# Design review: a nanobody against a winged helix-turn-helix protein

The target was a winged helix-turn-helix domain-containing protein from *Muribaculum*.

Target sequence: ENNDENGEIEKQSTRERLIALIKENPRITRASLSEQLGISSSNVQFHIERLKSEGIIQRVGSPRNGHWEFPSE

Starting nanobody, the first reference: QVQLVESGGGLVQPGGSLRLSCAASGSTSSNPNMGWYRQAPGKQRELVAHIFDDGSTYYADSVKGRFTISRDNAKNTVYLQMNSLKPEDTAVYYCNEKQWGGDPNYPYDDDARDSWGQGTQVTVSS

Co-folded model of the target and the binder:
Amino acid sequence: ENNDENGEIEKQSTRERLIALIKENPRITRASLSEQLGISSSNVQFHIERLKSEGIIQRVGSPRNGHWEFPSE
Amino acid sequence: QVQLVESGGGLVQPGGSLRLSCAASGSTSSNPNMGWYRQAPGKQRELVAHIFDDGSTYYADSVKGRFTISRDNAKNTVYLQMNSLKPEDTAVYYCNEKQWGGDPNYPYDDDARDSWGQGTQVTVSS
């Protein structure tokens, strides 16, 4: 969910969980992320867009048939 | 054909509060993905807060604890309550509705569409 909605203590933010799932499967679908994270596919897309804009992840190939990479790794 | 009209901007002293409103019409969703962005002179437009179709919220680090986004679906209106305002909050604030229409069985939707309001000026100055 929100990356600091609950204040000072979070076990793992939505951002961190999303990054971990993408690392585990760079071809993961938004439906799978939505199910695993318990948030809407729109919410998933929002977080993906932010990670992409910040340069944390990079799309290699097409939106349908490509995969995610982490350019700093 | 979504139309978004912001209101509630103005001039306020540091430490003050403002409440922005964004009235939406023509939306095809009962729970639209809506948010607030801002743009200060010479800077890129930046996300401030977002309220998702699943009811959750997101805030930029610079506003956490000071700003609250909320929605009244009966009025098709989204609000941004801004407390403890600082000169750095001075900007034009834009309401936004995002439509991500792509098939969620694909990993990414690069065909997202946005609707934007005209903006409302917020100036924090003594």

All structures and outcomes here were predicted rather than measured, and real binding may differ.

## Mutant 1

The His50→Asp/Pro104→Tyr/Asp109→Glu mutant was predicted to bind worse than the reference. Binder Glu109 gained a salt bridge to target Arg64, and Tyr104 kept proline's backbone hydrogen bonds. However, Asp50 only grazed target Phe46, where histidine had packed. Placing a carboxylate beside that hydrophobic ring may have outweighed the gain.

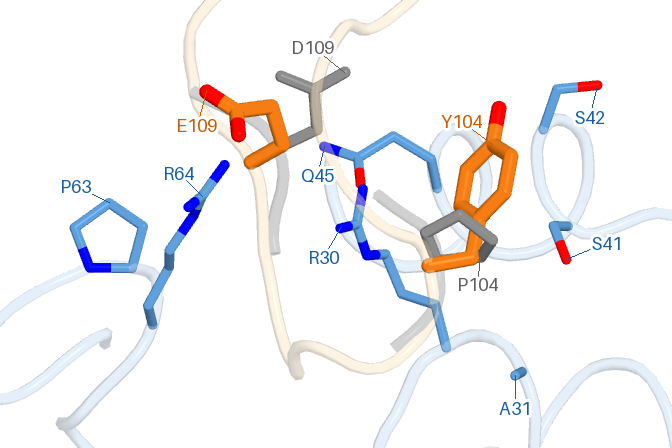
Pro104→Tyr/Asp109→Glu near target Arg30, Ala31 and Arg64, with old side chains gray, new ones orange and target residues blue. Only one of the repeated predictions is pictured each time, with dashes for its possible hydrogen bonds; some don't hold up in repeat predictions, and the text doesn't count them.

## Mutant 2

Asn31→Asp/Pro107→Thr/Arg113→Thr brought no gain and no loss in predicted binding. Thr107 added hydrogen bonds to target Arg59 and Pro63 but gave up proline's contact with Arg64, while binder Tyr106 lost a bond to target Arg30. These effects may have cancelled. Binder positions 31 and 113 made no lasting contact before or after.

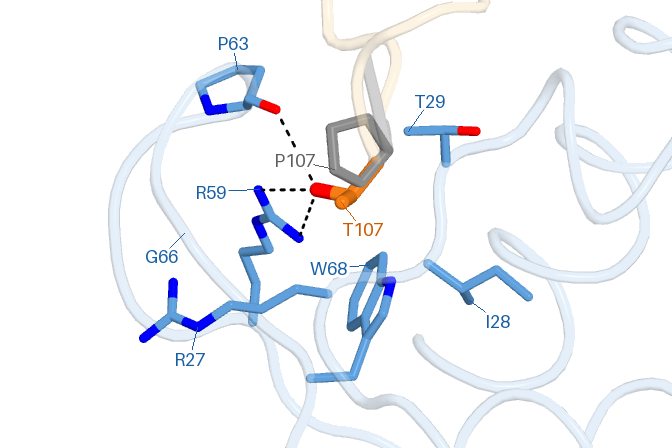
Pro107→Thr beside target Arg27, Ile28, Arg59 and Pro63.

## Mutant 3

Asn33→Asp/Ser56→Asp/Pro107→Thr was computed to be affinity-lowering. The aspartates preserved hydrogen bonds to target Ser42 and Asn43, and Thr107 behaved much as before. Because threonine had appeared in a neutral mutant, suspicion fell on the added charges, which cost more to desolvate and gained no new partners.

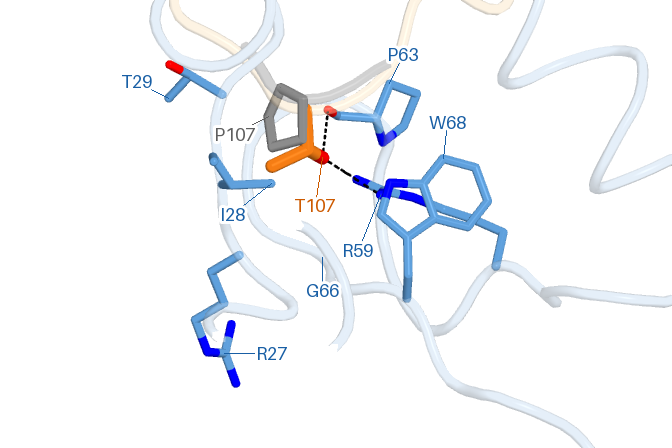
Pro107→Thr among target Ile28, Arg59, Pro63 and Trp68.

## Mutant 4

The His50→Trp/Tyr108→Trp mutant was expected to bind less well. Trp50 still rested against target Phe46, and Trp108 kept tyrosine's partners while also reaching target Glu49 and Arg59. The contacts did not explain the decline.

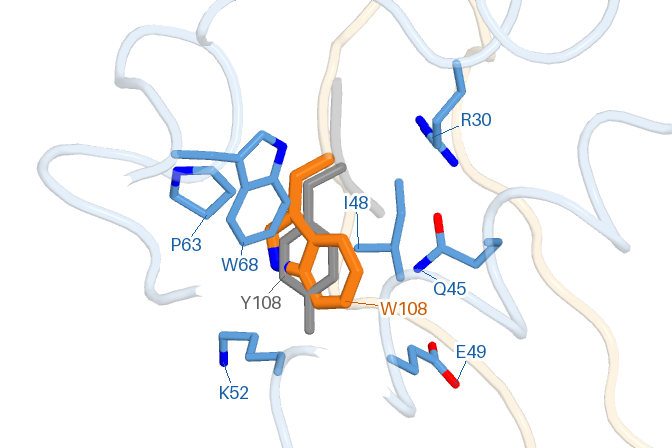
Tyr108→Trp with target Ile48, Lys52, Pro63 and Trp68.

## Mutant 5

Ser56→Asp/Tyr59→Lys/Pro107→Arg was dropped, with weaker predicted binding. Arg107 hydrogen-bonded to the target backbone at Arg27, Pro63 and Arg64, but brought positive charge into an arginine-rich patch, a possible penalty. Lys59 made no steady contact. Asp56 again kept the bond to target Asn43, and again belonged to a losing mutant.

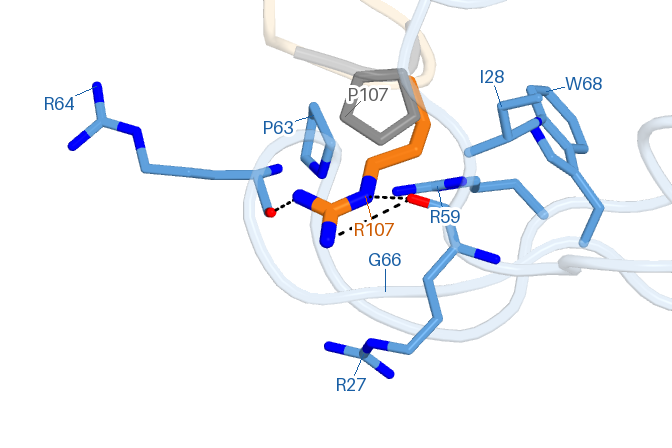
Pro107→Arg near target Arg27, Arg59 and Arg64.

## Mutant 6

Asp54→Ser/Tyr58→Leu/Asp103→Gln was modelled as sharply affinity-lowering. Ser54 lost aspartate's hydrogen bonds to target Ser40 and Asn43. Leu58 reached only target Phe46, whereas tyrosine had also covered His47 and Arg50. Gln103 retained its backbone bond, so the two losses in the binder's CDR2 loop were the likelier causes.

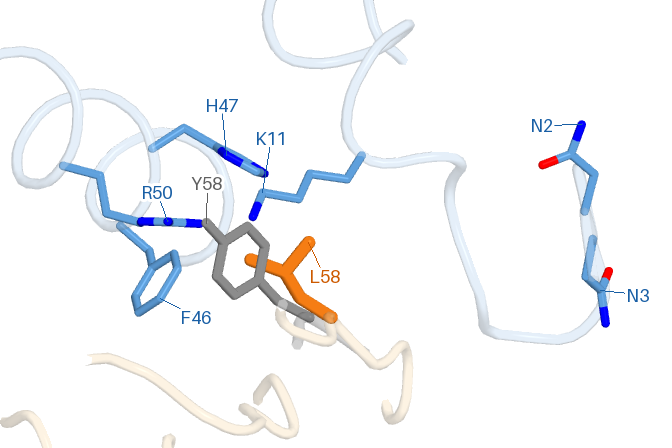
Tyr58→Leu facing target Phe46, His47 and Arg50.

## Mutant 7

The Thr57→Asp/Asp110→Gly/Arg113→Thr mutant was predicted to bind better and became the reference. Asp110 had leaned on target Pro63; Gly110 instead made a backbone hydrogen bond to target Gln45, replacing one from binder Asp109. Binder Lys98 also reached target Phe46. Glycine's flexibility may have let the CDR3 loop settle differently. Positions 57 and 113 remained without steady contacts, although their contribution could not be excluded.

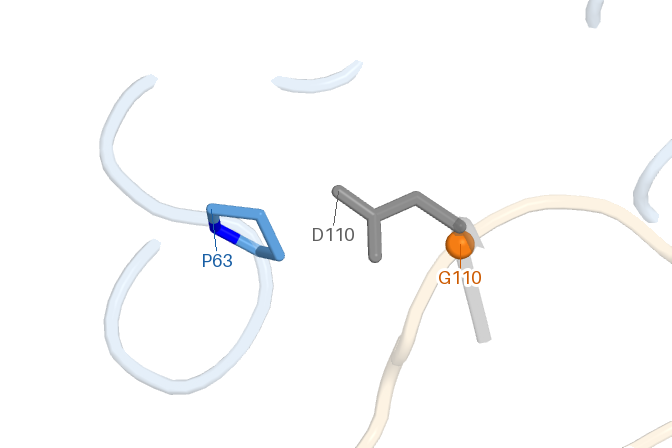
Asp110→Gly beside target Pro63.

## Mutant 8

Asp109→His/Asp111→Arg was dropped, as predicted binding fell far below the new reference. There, Asp109 formed salt bridges with target Arg30 and Arg64, and Asp111 paired with target Lys52 despite lying close to Glu49. The mutant could not be placed reliably, so its contacts were unknown, but removing both acids plausibly spoiled the charge match.

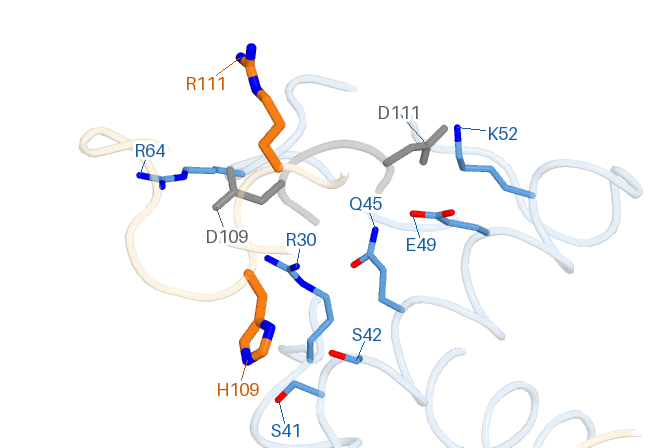
Asp109→His/Asp111→Arg laid onto the reference pose, near target Arg30, Glu49, Lys52 and Arg64.

## Mutant 9

Gly101→Ser/Pro107→Leu lowered the computed affinity. Leu107 traded proline's contacts with target Arg27 and Arg30 for Arg59 and Trp68, and neighbouring binder Tyr108 lost its hold on target Lys52. Ser101, like glycine, found no steady partner. Leucine may have gained its own packing at the loop's expense.

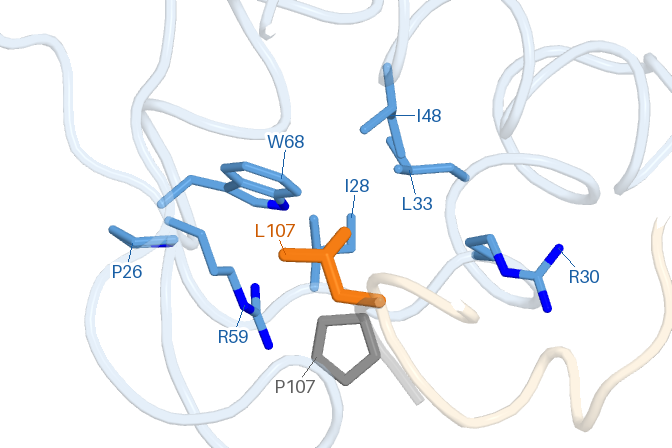
Pro107→Leu near target Ile28, Arg59 and Trp68.

## Mutant 10

The Tyr58→Gln/Trp100→Gln/Asp111→Lys mutant was expected to bind far worse. Gln58 only brushed target Phe46, His47 and Arg50, and Lys111 lost the salt bridge to target Lys52. Gln100 preserved tryptophan's contact with target Gln45, which pointed to the missing ring at 58 and the charge reversal at 111.

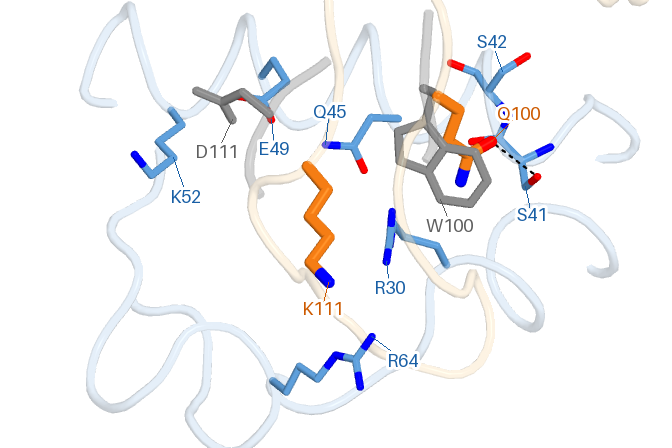
Trp100→Gln/Asp111→Lys with target Gln45, Glu49 and Lys52.

## Mutant 11

Phe52→Ser/Tyr58→Trp/Pro107→Gln neither gained nor lost predicted binding, and the reference stood. Ser52 gave up target Phe46 but hydrogen-bonded to Asn43. Trp58 kept an aromatic face against target Phe46 and Arg50, while Gln107 bonded to target Arg59 and nearby backbone. The new polar contacts may have offset the lost packing.

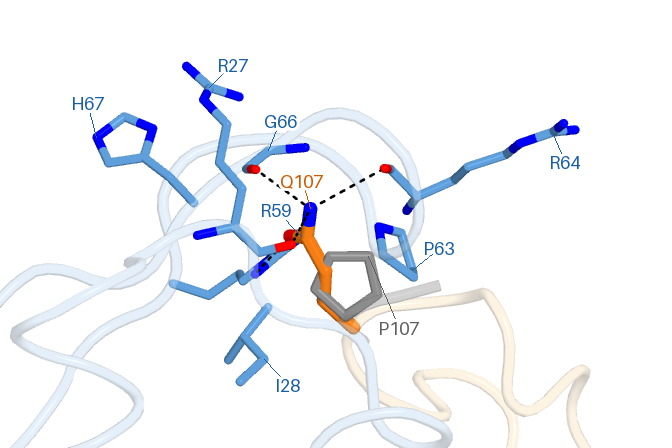
Pro107→Gln among target Arg27, Arg59, Arg64 and Gly66.

## Mutant 12

His50→Tyr/Asp53→Glu/Tyr108→Asp was computed to be strongly affinity-lowering. Tyr50 and Glu53 kept their predecessors' contacts. Asp108 formed a salt bridge with target Lys52, but binder Asp111 lost its own. A small acid was probably also a poor substitute for a ring against target Pro63 and Trp68.

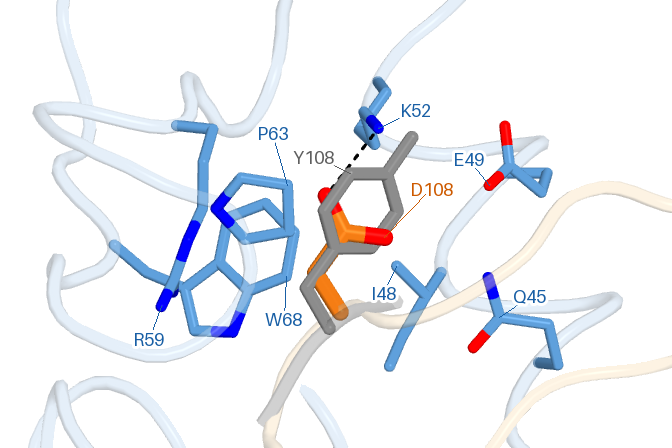
Tyr108→Asp beside target Lys52, Pro63 and Trp68.

## Mutant 13

The Trp100→Asp/Gly101→Gln mutant was predicted to bind better, and both changes joined the reference. Asp100 gave up tryptophan's packing against target Gln45 and had no steady partner, while Gln101 gained a backbone hydrogen bond to target Arg30. That bond, or extra negative charge near a basic surface, may have helped; neither change was tested alone.

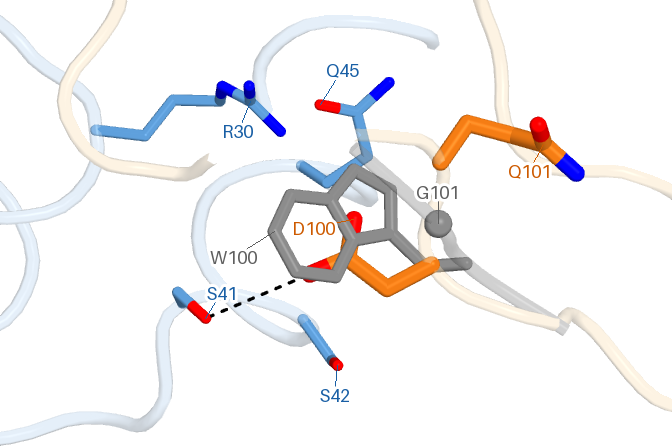
Trp100→Asp/Gly101→Gln near target Arg30, Ser42 and Gln45.

## Mutant 14

Pro104→Val/Asp111→Tyr was dropped for much weaker predicted binding. Val104 retained the backbone bonds to target Arg30 and Ala31, but Tyr111 lost the salt bridge to target Lys52. Backbone bonds from binder Gln101 and Gly110 also disappeared, suggesting a disturbance that spread along CDR3.

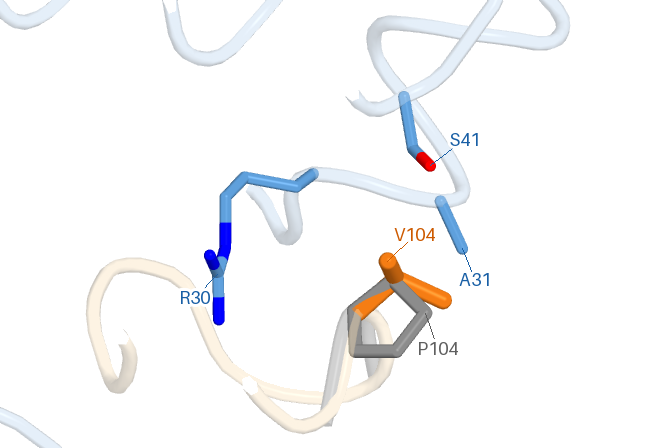
Pro104→Val with target Arg30, Ala31 and Ser41.

## Mutant 15

Gln101→Gly/Pro107→Leu greatly lowered the modelled affinity. Leu107 added contacts with target Arg59 and Trp68, but Gly101 lost the bond to target Arg30, and binder Asp54 lost its bonds to target Ser40. This fitted a useful role for Gln101 without proving it, since leucine had already appeared in a losing mutant.

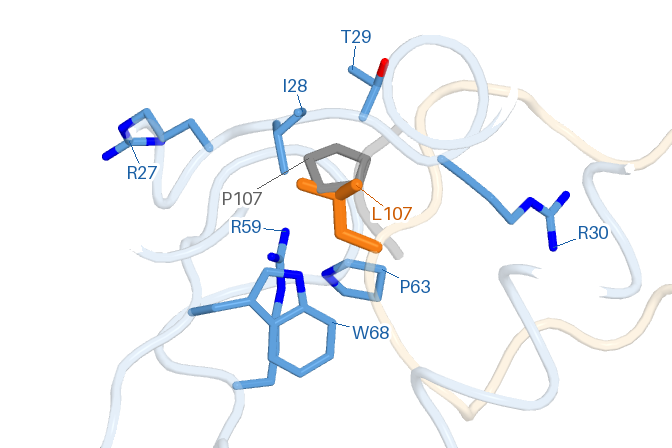
Pro107→Leu among target Ile28, Thr29, Arg59 and Trp68.

## Mutant 16

The Pro104→Glu/Pro107→Leu/Tyr108→Phe mutant was expected to bind far more weakly. Leu107 reached target Ile48 and Trp68, while Phe108 lost all of tyrosine's packing and made only a backbone bond to target Gln45. Binder positions 104 and 106 lost their backbone pairing with target Arg30. Leucine may have displaced the neighbouring ring, so the missing hydroxyl could not be singled out.

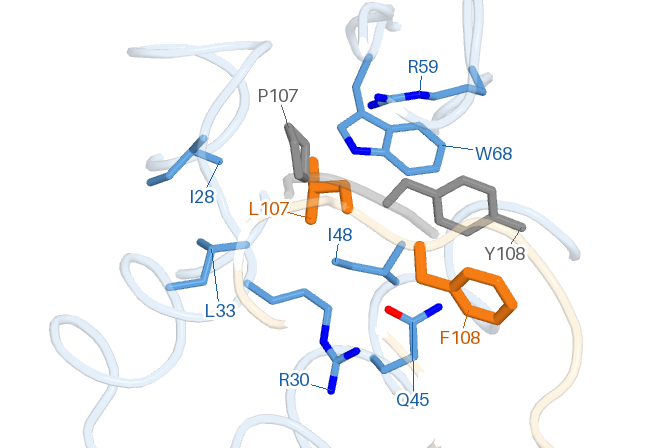
Pro107→Leu/Tyr108→Phe near target Arg30, Gln45, Ile48 and Trp68.

## Mutant 17

Asp100→Glu/Ala112→Leu was dropped, being predicted to bind worse. Glu100 gained a salt bridge to target Arg30, and Leu112 added packing against target Gln45, Phe46 and Glu49. Meanwhile, binder His50, Tyr58 and Asp103 lost contacts with target Phe46, His47 and Arg30, respectively. The larger side chains may have competed with established contacts.

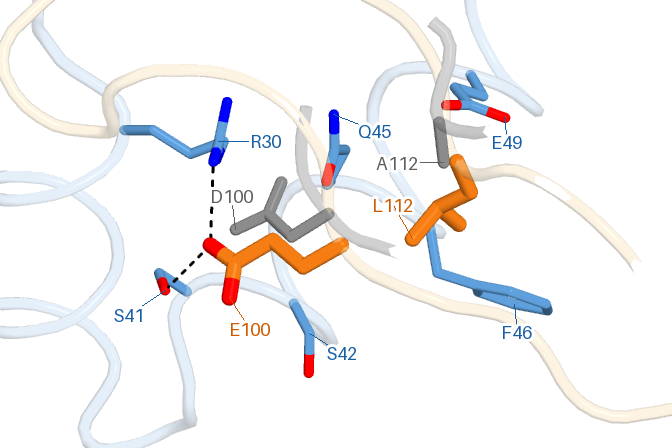
Asp100→Glu/Ala112→Leu beside target Arg30, Gln45, Phe46 and Glu49.

## The best design

Mutant 13 was the best design overall. It carried Thr57→Asp/Trp100→Asp/Gly101→Gln/Asp110→Gly/Arg113→Thr and was predicted to bind better than the start, with moderate confidence in its modelled interface.

Final sequence: QVQLVESGGGLVQPGGSLRLSCAASGSTSSNPNMGWYRQAPGKQRELVAHIFDDGSDYYADSVKGRFTISRDNAKNTVYLQMNSLKPEDTAVYYCNEKQDQGDPNYPYDGDATDSWGQGTQVTVSS

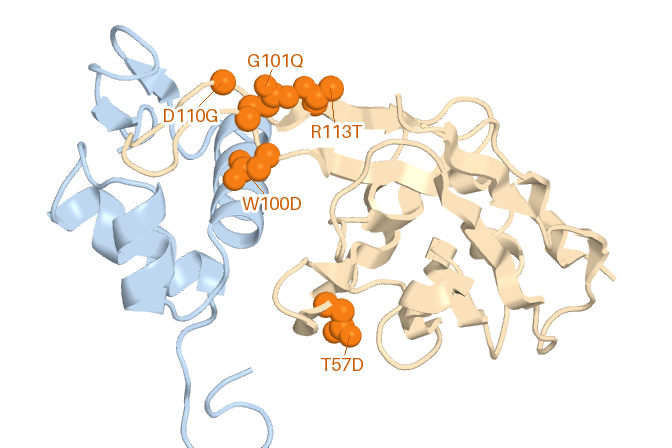
The final complex, with the target pale blue, the binder pale orange and side chains that differ from the start as orange spheres.

## What this target wants from a binder

Every mutant combined changes, so these preferences were inferred. Around target Phe46, the predictions favored an aromatic residue at binder position 58, alongside Leu47 and His50. Short polar side chains at binder positions 33, 53, 54 and 56 supplied hydrogen bonds to target Ser40, Ser42 and Asn43.

In CDR3, they favored backbone bonds to target Arg30 and Ala31, Tyr108 against target Pro63 and Trp68, and acids at 109 and 111 facing target Arg64 and Lys52. Both improvements included a new backbone bond, from Gly110 or Gln101.

The changes to avoid were replacing binder His50, Pro104, Tyr108 or Asp111, removing the ring at 58, and introducing Asp56 or Leu107. Each appeared only in mutants predicted to bind worse, often despite added contacts.